# Varying a nanobody against PrgN

The target is PrgN from Enterococcus, annotated as a type III secretion system protein. The sequence used here may cover just one domain.

Target sequence: MKLYVYSHAVNVYILRYLGMPVEQFCELYGFNQGTVASWVTRERAVETLPVSFIYALSLASSRNMGEIYEELLKLQDEYYRYRERVGFKKGKKVKKRLN

Starting nanobody: EVQLVESGGGLVQPGGSLRLSCAASGFTFSLNDLIHWVRRAPGKGEELVARIVLRTGTTYYADSVKGRFTISADISKNTAYLQMNSLRVEDTAVYYCARISYPEEPFEEGYYYKHWGQGTLVTVSS

Computed backbone of the complex, before any changes:
Amino acid sequence: MKLYVYSHAVNVYILRYLGMPVEQFCELYGFNQGTVASWVTRERAVETLPVSFIYALSLASSRNMGEIYEELLKLQDEYYRYRERVGFKKGKKVKKRLN
Amino acid sequence: EVQLVESGGGLVQPGGSLRLSCAASGFTFSLNDLIHWVRRAPGKGEELVARIVLRTGTTYYADSVKGRFTISADISKNTAYLQMNSLRVEDTAVYYCARISYPEEPFEEGYYYKHWGQGTLVTVSS
Repeated sequence: MKLYVYSHAVNVYILRYLGMPVEQFCELYGFNQGTVASWVTRERAVETLPVSFIYALSLASSRNMGEIYEELLKLQDEYYRYRERVGFKKGKKVKKRLN
Repeated sequence: EVQLVESGGGLVQPGGSLRLSCAASGFTFSLNDLIHWVRRAPGKGEELVARIVLRTGTTYYADSVKGRFTISADISKNTAYLQMNSLRVEDTAVYYCARISYPEEPFEEGYYYKHWGQGTLVTVSS
């Protein structure tokens, strides 16, 4: 079955590492879905994410905030490497859906 | 050839316990897998009972089973489990194991796979 996902460390973390829809995560932990969606579409750097969001991820996963931050940075680096393989040669960012 | 085989169902009195197993055949569980237990009572729709994310160990439980059921997995044995304690009549259902397997590359366009077992019947009655 094909999966569509906007590329960003936040989406991958919540979908794959927490195993829940982003909308449900936002509702459970009190985040505005539109605000989180804007981080994804504008490709907000992991380094600039609110500490409160990192804390919510730690609560949802029962992992410490340092582990969450490092995993998000790794996912961000994987995204930049992927973009370089498929999109950077054309001078444009490439967003792919995973479906 | 790819199969999930559930076992451990049966008849049990209210307050009793059962342990369900879900064994993978024809493939191995990986860190990119999410394992679910889903139940279907006669004449009713599907209910997600529990889920475990193999990469992180993160779990989800339906409110109706929280505190009574525990999902776990042993990747080395290629098997997932559902420990069901303090069983109630309303837990009576066919229990299915389901696997979602995400592609190794998290950002590439791709396919995820969803596999279901055949189910195992759990009956809770006096």

The site combines PrgN's N-terminal strand (K2 to V5), a helix and loop spanning V12 to P21, and a helical face from L75 to R85. The nanobody's CDR2 loop sits by target Y17 to G19, while CDR3 reaches the strand and both helices. Numbering is sequential along each chain rather than following an antibody scheme.

All structures and changes in binding described here are computed, not measured. Each candidate adds script-chosen mutations to the best nanobody so far, called the working design.

## 1. E105Y and G110E

Swapping in E105Y and G110E is predicted to make a far weaker binder. Both CDR3 positions start with only glancing contacts: E105 with target R16 and R85, and G110 with target K2 and L3. The candidate has no reliable pose, so crowding by the larger side chains is only a possible explanation.

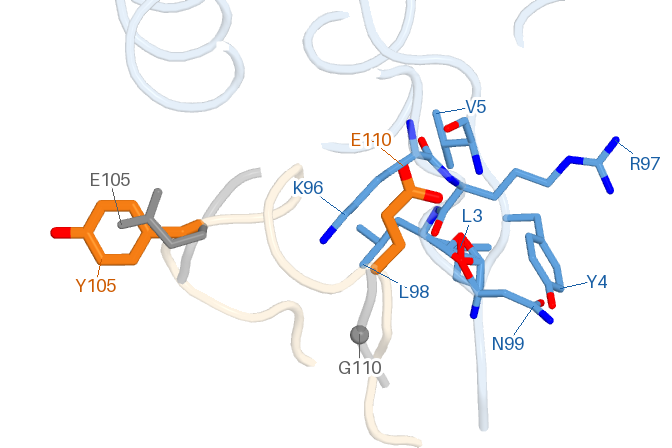
G110E and E105Y overlaid on the earlier pose, with old side chains gray, new ones orange, and target residues, including L3, Y4 and V5, blue. Dashes in these pictures mark polar contacts in a single prediction; the text goes by what most predictions agree on, which may be fewer bonds.

## 2. G110E and Y112E

Owing to G110E and Y112E, the modelled complex weakens sharply. Binder Y112 originally rests against target K2, with G110 nearby. Glutamates might seem good partners for a lysine, but no dependable pose emerges. Perhaps charge cannot replace the ring's packing or glycine's compactness.

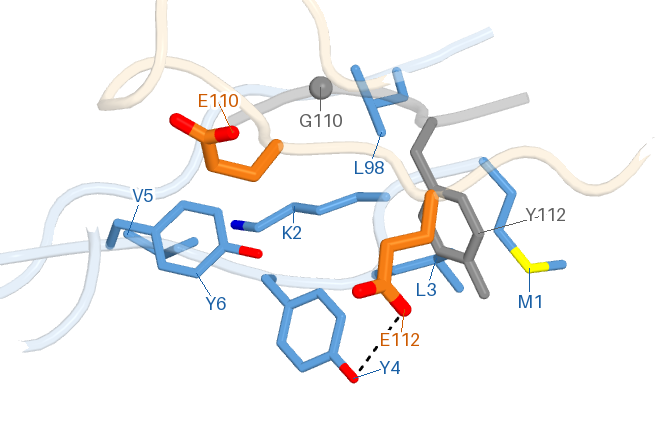
G110E and Y112E beside target M1 through Y6.

## 3. F107N and G110M

The pair F107N and G110M is flagged as probably far looser than the working design in the prediction. Binder F107 nestles among target S7, H8, V12, L75, E78, Y79 and Y82. Small, polar asparagine would likely fill this partly hydrophobic pocket poorly, though the new pose is uncertain and G110M may share the blame.

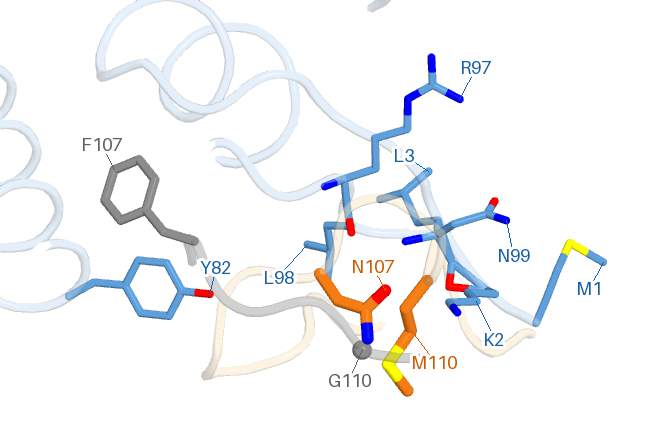
F107N and G110M overlaid on the earlier pose, near target K2, L3 and Y82.

## 4. Y111P and Y112E

In silico, Y111P and Y112E should greatly lower affinity. Both tyrosines lie against target K2, and Y111 also meets target M1. The candidate cannot be placed confidently, plausibly because both rings are gone and proline restricts the loop's backbone.

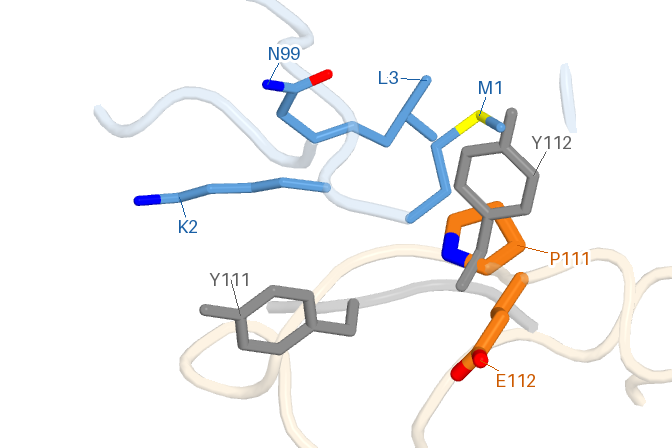
Y111P and Y112E overlaid on the earlier pose, beside target M1, K2 and L3.

## 5. P106Q and Y112W

Introducing P106Q and Y112W is expected to leave a much weaker binder. Binder P106 touches target L75, and Y112 touches target K2, but their replacements have no trustworthy pose. Glutamine may relax a bend that proline holds, or tryptophan may be too bulky.

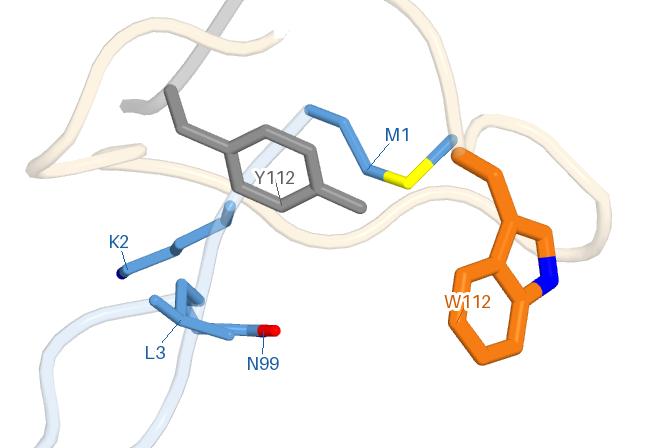
Y112W overlaid on the earlier pose, beside target M1, K2 and L3.

## 6. R55L and T56W

With R55L and T56W, the computed complex becomes far weaker. Both original CDR2 residues lean on target Y17, and T56 also hydrogen-bonds to its backbone and contacts target R63. Losing threonine's hydroxyl in favor of a large ring could disrupt this arrangement, although the new contacts are unresolved.

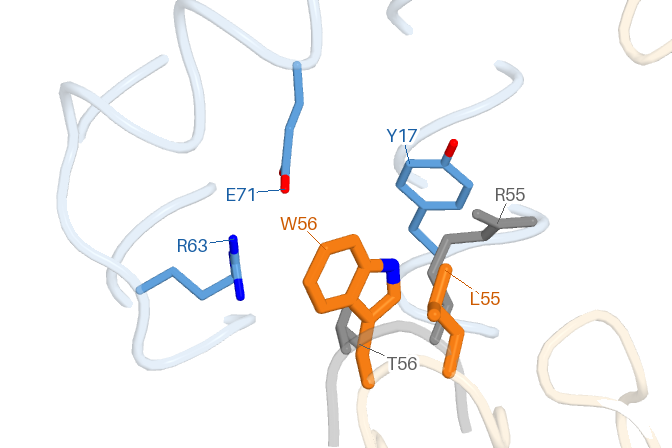
R55L and T56W with target Y17, R63 and E71.

## 7. R51T and P106W

For R51T and P106W, the prediction is a much looser complex. Binder R51 hydrogen-bonds to the backbone of target G19, which threonine is probably too short to reach. Tryptophan may also crowd the spot where binder P106 meets target L75. There is no reliable pose to test either idea.

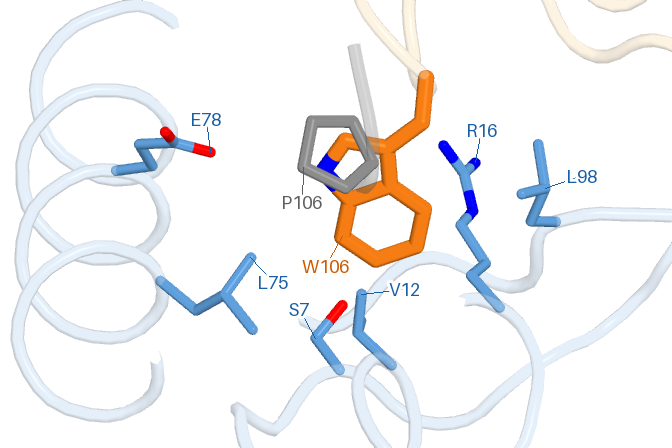
P106W overlaid on the earlier pose, near target V12, R16, L75 and E78.

## 8. L34I and T58V

In silico, L34I and T58V should raise affinity, and this candidate becomes the working design. In CDR1, I34 only grazes target L15, R16 and G19, as leucine does. In CDR2, V58 settles against target L18 and S61, which threonine merely brushes. Elsewhere, binder E105 gains contact with target Y82, while binder E108 loses its salt bridge to target R85.

Valine replaces threonine's hydroxyl with a methyl, which plausibly suits the neighboring leucine, but neither mutation is tested alone.

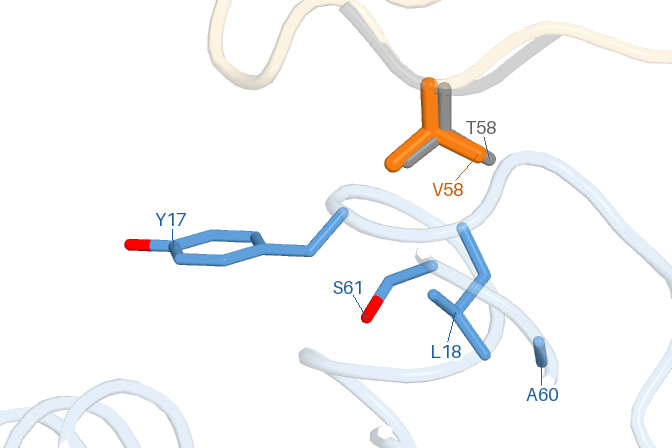
T58V with target Y17, L18, A60 and S61.

## 9. I34W and V53T

Swapping in I34W and V53T is predicted to weaken binding greatly. Binder V53 sits against target Y17 and L18, while I34 skims the adjoining surface. With no dependable new pose, one inference is that tryptophan overfills the space; another is that threonine is too polar for this patch.

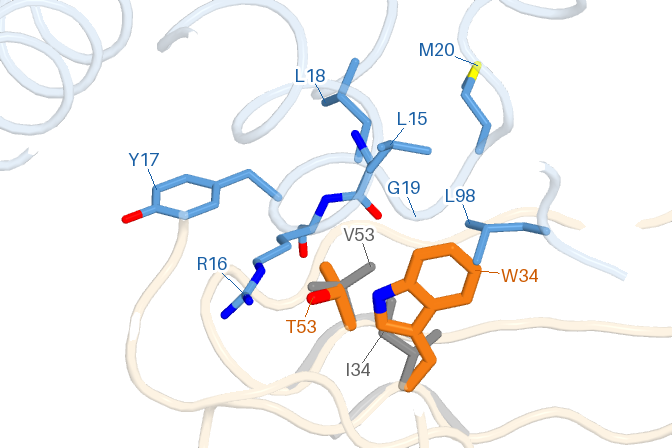
I34W and V53T overlaid on the earlier pose, beside target L15 through M20.

## 10. L31E and V53A

Owing to L31E and V53A, the modelled complex strengthens, and both mutations join the working design. Binder position 31 has no consistent target contact before or after. A53 only brushes target R16 to G19, giving up valine's closer packing, yet binder I34 now rests on target R16 and G19, and binder R51 gains target M20.

The smaller side chain may let its neighbors settle closer. The contacts do not reveal what L31E contributes.

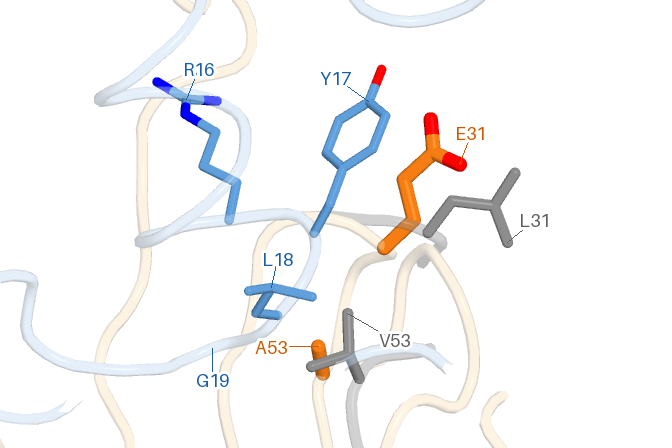
V53A and L31E with target R16, Y17, L18 and G19.

## 11. Y102W and E108D

The pair Y102W and E108D is computed to bind far more loosely than the working design. W102 keeps tyrosine's contacts with target L15 and R16 and adds V5. D108 turns a glancing contact with target Y82 into a hydrogen bond. Further contacts appear elsewhere, although binder I34 loses its packing against target R16.

These changes do not explain so large a drop: a busier interface need not be a better one.

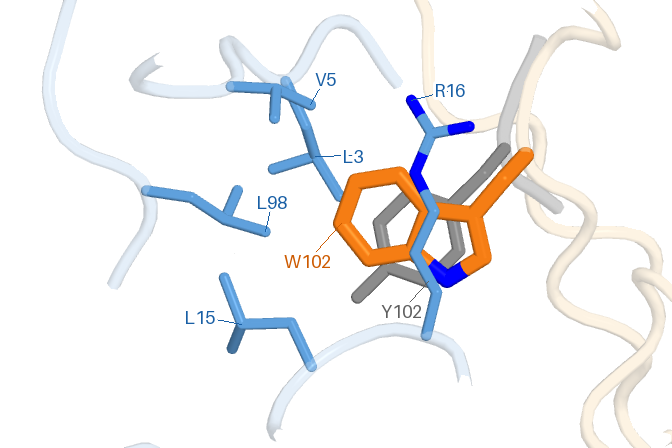
Y102W with target L3, V5, L15 and R16.

## 12. A53I and G110V

In silico, A53I and G110V should lower affinity steeply. In the working design, G110 now makes a backbone-to-backbone hydrogen bond with target V5. Branched valine may hinder that pairing, while isoleucine restores bulk where A53 skims target R16 to G19. Both are inferences, as the candidate's placement is uncertain.

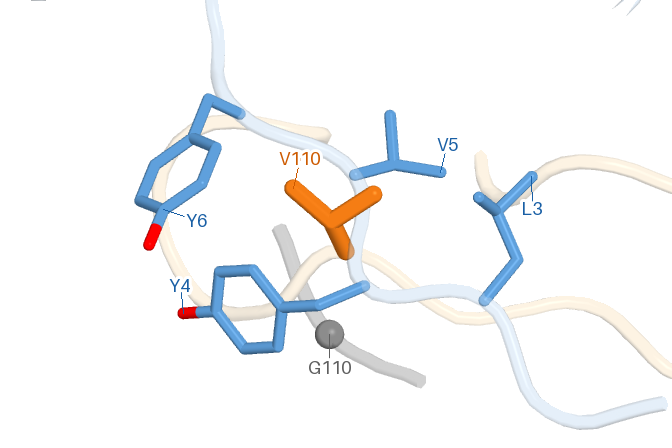
G110V overlaid on the earlier pose, beside target L3 through Y6.

## 13. E109Q and Y111L

Introducing E109Q and Y111L is expected to give a far weaker binder. E109 lies against target Y4 through S7 and K93, hydrogen-bonding to Y4 and the S7 backbone, whereas Q109 only grazes target L3 and Y4. Likewise, Y111 rests on target K2 and Y4, but L111 scarcely reaches target M1. Removing the charge and the ring together appears to loosen the hold on the strand.

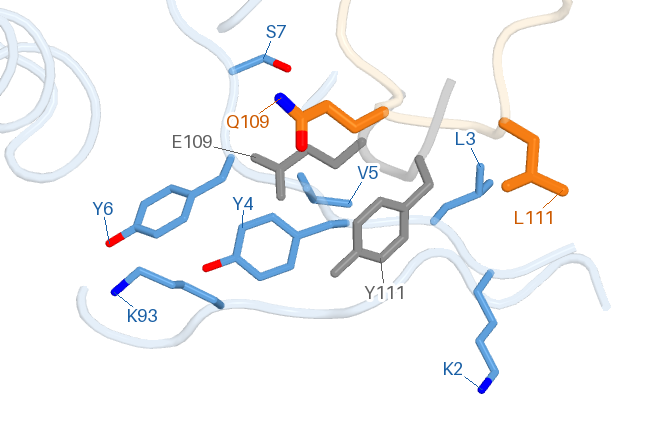
E109Q and Y111L with target K2 through S7 and K93.

## 14. E105Y and Y113F

With E105Y and Y113F, the predicted complex weakens greatly and has no reliable pose. In the working design, E105 forms a salt bridge with target R85, touches Y82 and hydrogen-bonds through its backbone to R16. Binder Y113 contacts target K2. Tyrosine at 105 cannot keep the salt bridge, a plausible cost, though losing the hydroxyl at 113 may also matter.

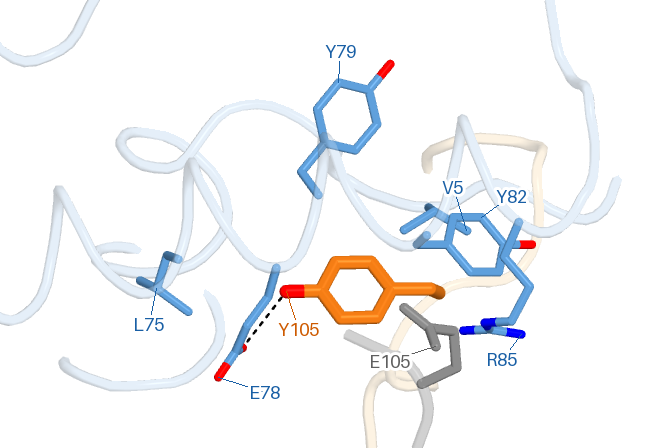
E105Y with target E78, Y79, Y82 and R85.

## 15. I34V and G110P

The prediction flags I34V and G110P as probably looser than the working design. The shorter V34 keeps contact with target G19 but loses R16. P110 bonds to the backbone of target Y4 instead of V5, perhaps because proline has no backbone NH to donate. Binder E105 and F107 lose backbone hydrogen bonds to target R16 and S7, and new packing against target L18, Q24 and Y82 apparently fails to compensate.

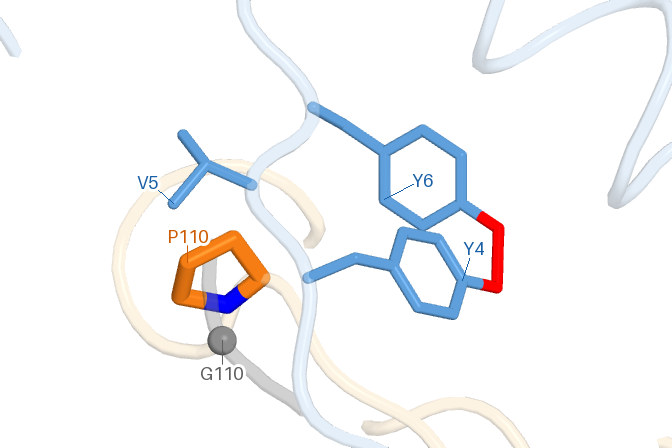
G110P beside target Y4, V5 and Y6, with the old binder overlaid on the new pose.

## 16. Y102D and P106E

In silico, Y102D and P106E should reduce affinity sharply. Binder Y102 lies against target L15 and R16, and P106 now meets target V12. The new contacts are uncertain, but placing acids beside leucine and valine likely sacrifices hydrophobic packing, even with an arginine nearby.

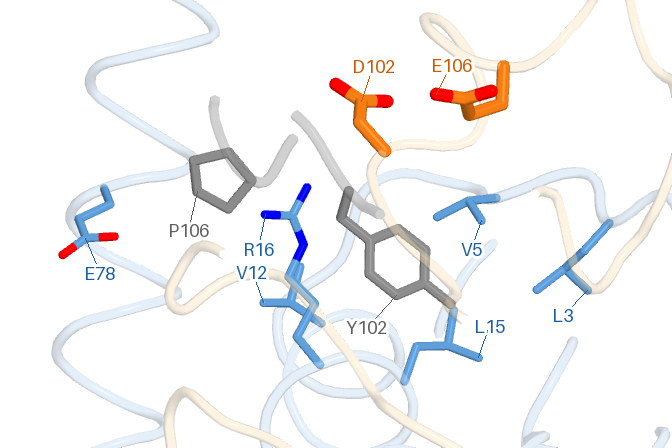
Y102D and P106E overlaid on the earlier pose, near target V12, L15, R16 and E78.

## 17. R51S and Y113F

Swapping in R51S and Y113F is predicted to leave a much weaker binder. R51 reaches across target G19 and M20, hydrogen-bonding to the G19 backbone and to Q24. Serine probably cannot span that distance. With no dependable pose, however, its effect cannot be separated from that of Y113F beside target K2.

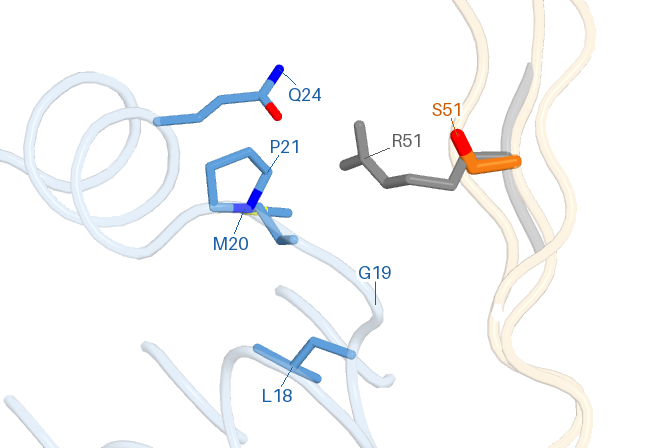
R51S overlaid on the earlier pose, near target G19, M20 and Q24.

## What PrgN wants from a binder

The best design is candidate 10, which carries L31E, L34I, V53A and T58V. It is predicted to bind far better than the start, and its interface is modelled with moderate confidence.

Final sequence: EVQLVESGGGLVQPGGSLRLSCAASGFTFSENDIIHWVRRAPGKGEELVARIALRTGVTYYADSVKGRFTISADISKNTAYLQMNSLRVEDTAVYYCARISYPEEPFEEGYYYKHWGQGTLVTVSS

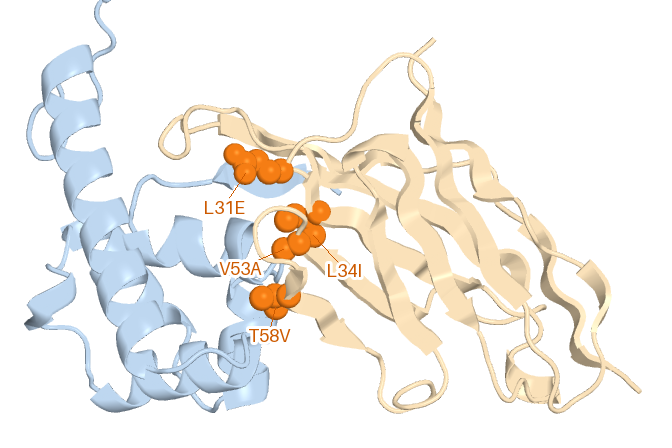
The final complex, with PrgN pale blue, the nanobody pale orange, and side chains that differ from the start as orange spheres.

Because every mutation comes with a partner, preferences at single positions remain inferences. Along the target's N-terminal strand, the predictions favor a CDR3 that pairs backbone to backbone, with glutamate at 109, glycine at 110 and tyrosines at 111 to 113. Against the helices, they favor binder F107 in its pocket, Y102 on target L15 and R16, compact P106 on target V12, and acidic E105 opposite target R85.

Around target R16 to Q24, they favor the long, hydrogen-bonding R51 and the small, polar T56 on the binder, supported by modest nonpolar side chains: isoleucine at 34, alanine at 53 and valine at 58.

The predictions argue against replacing binder G110, shortening R51, or trading CDR3's aromatic rings for acidic or small polar groups. They also discourage adding bulk for its own sake, since every candidate that introduces a tryptophan fares far worse.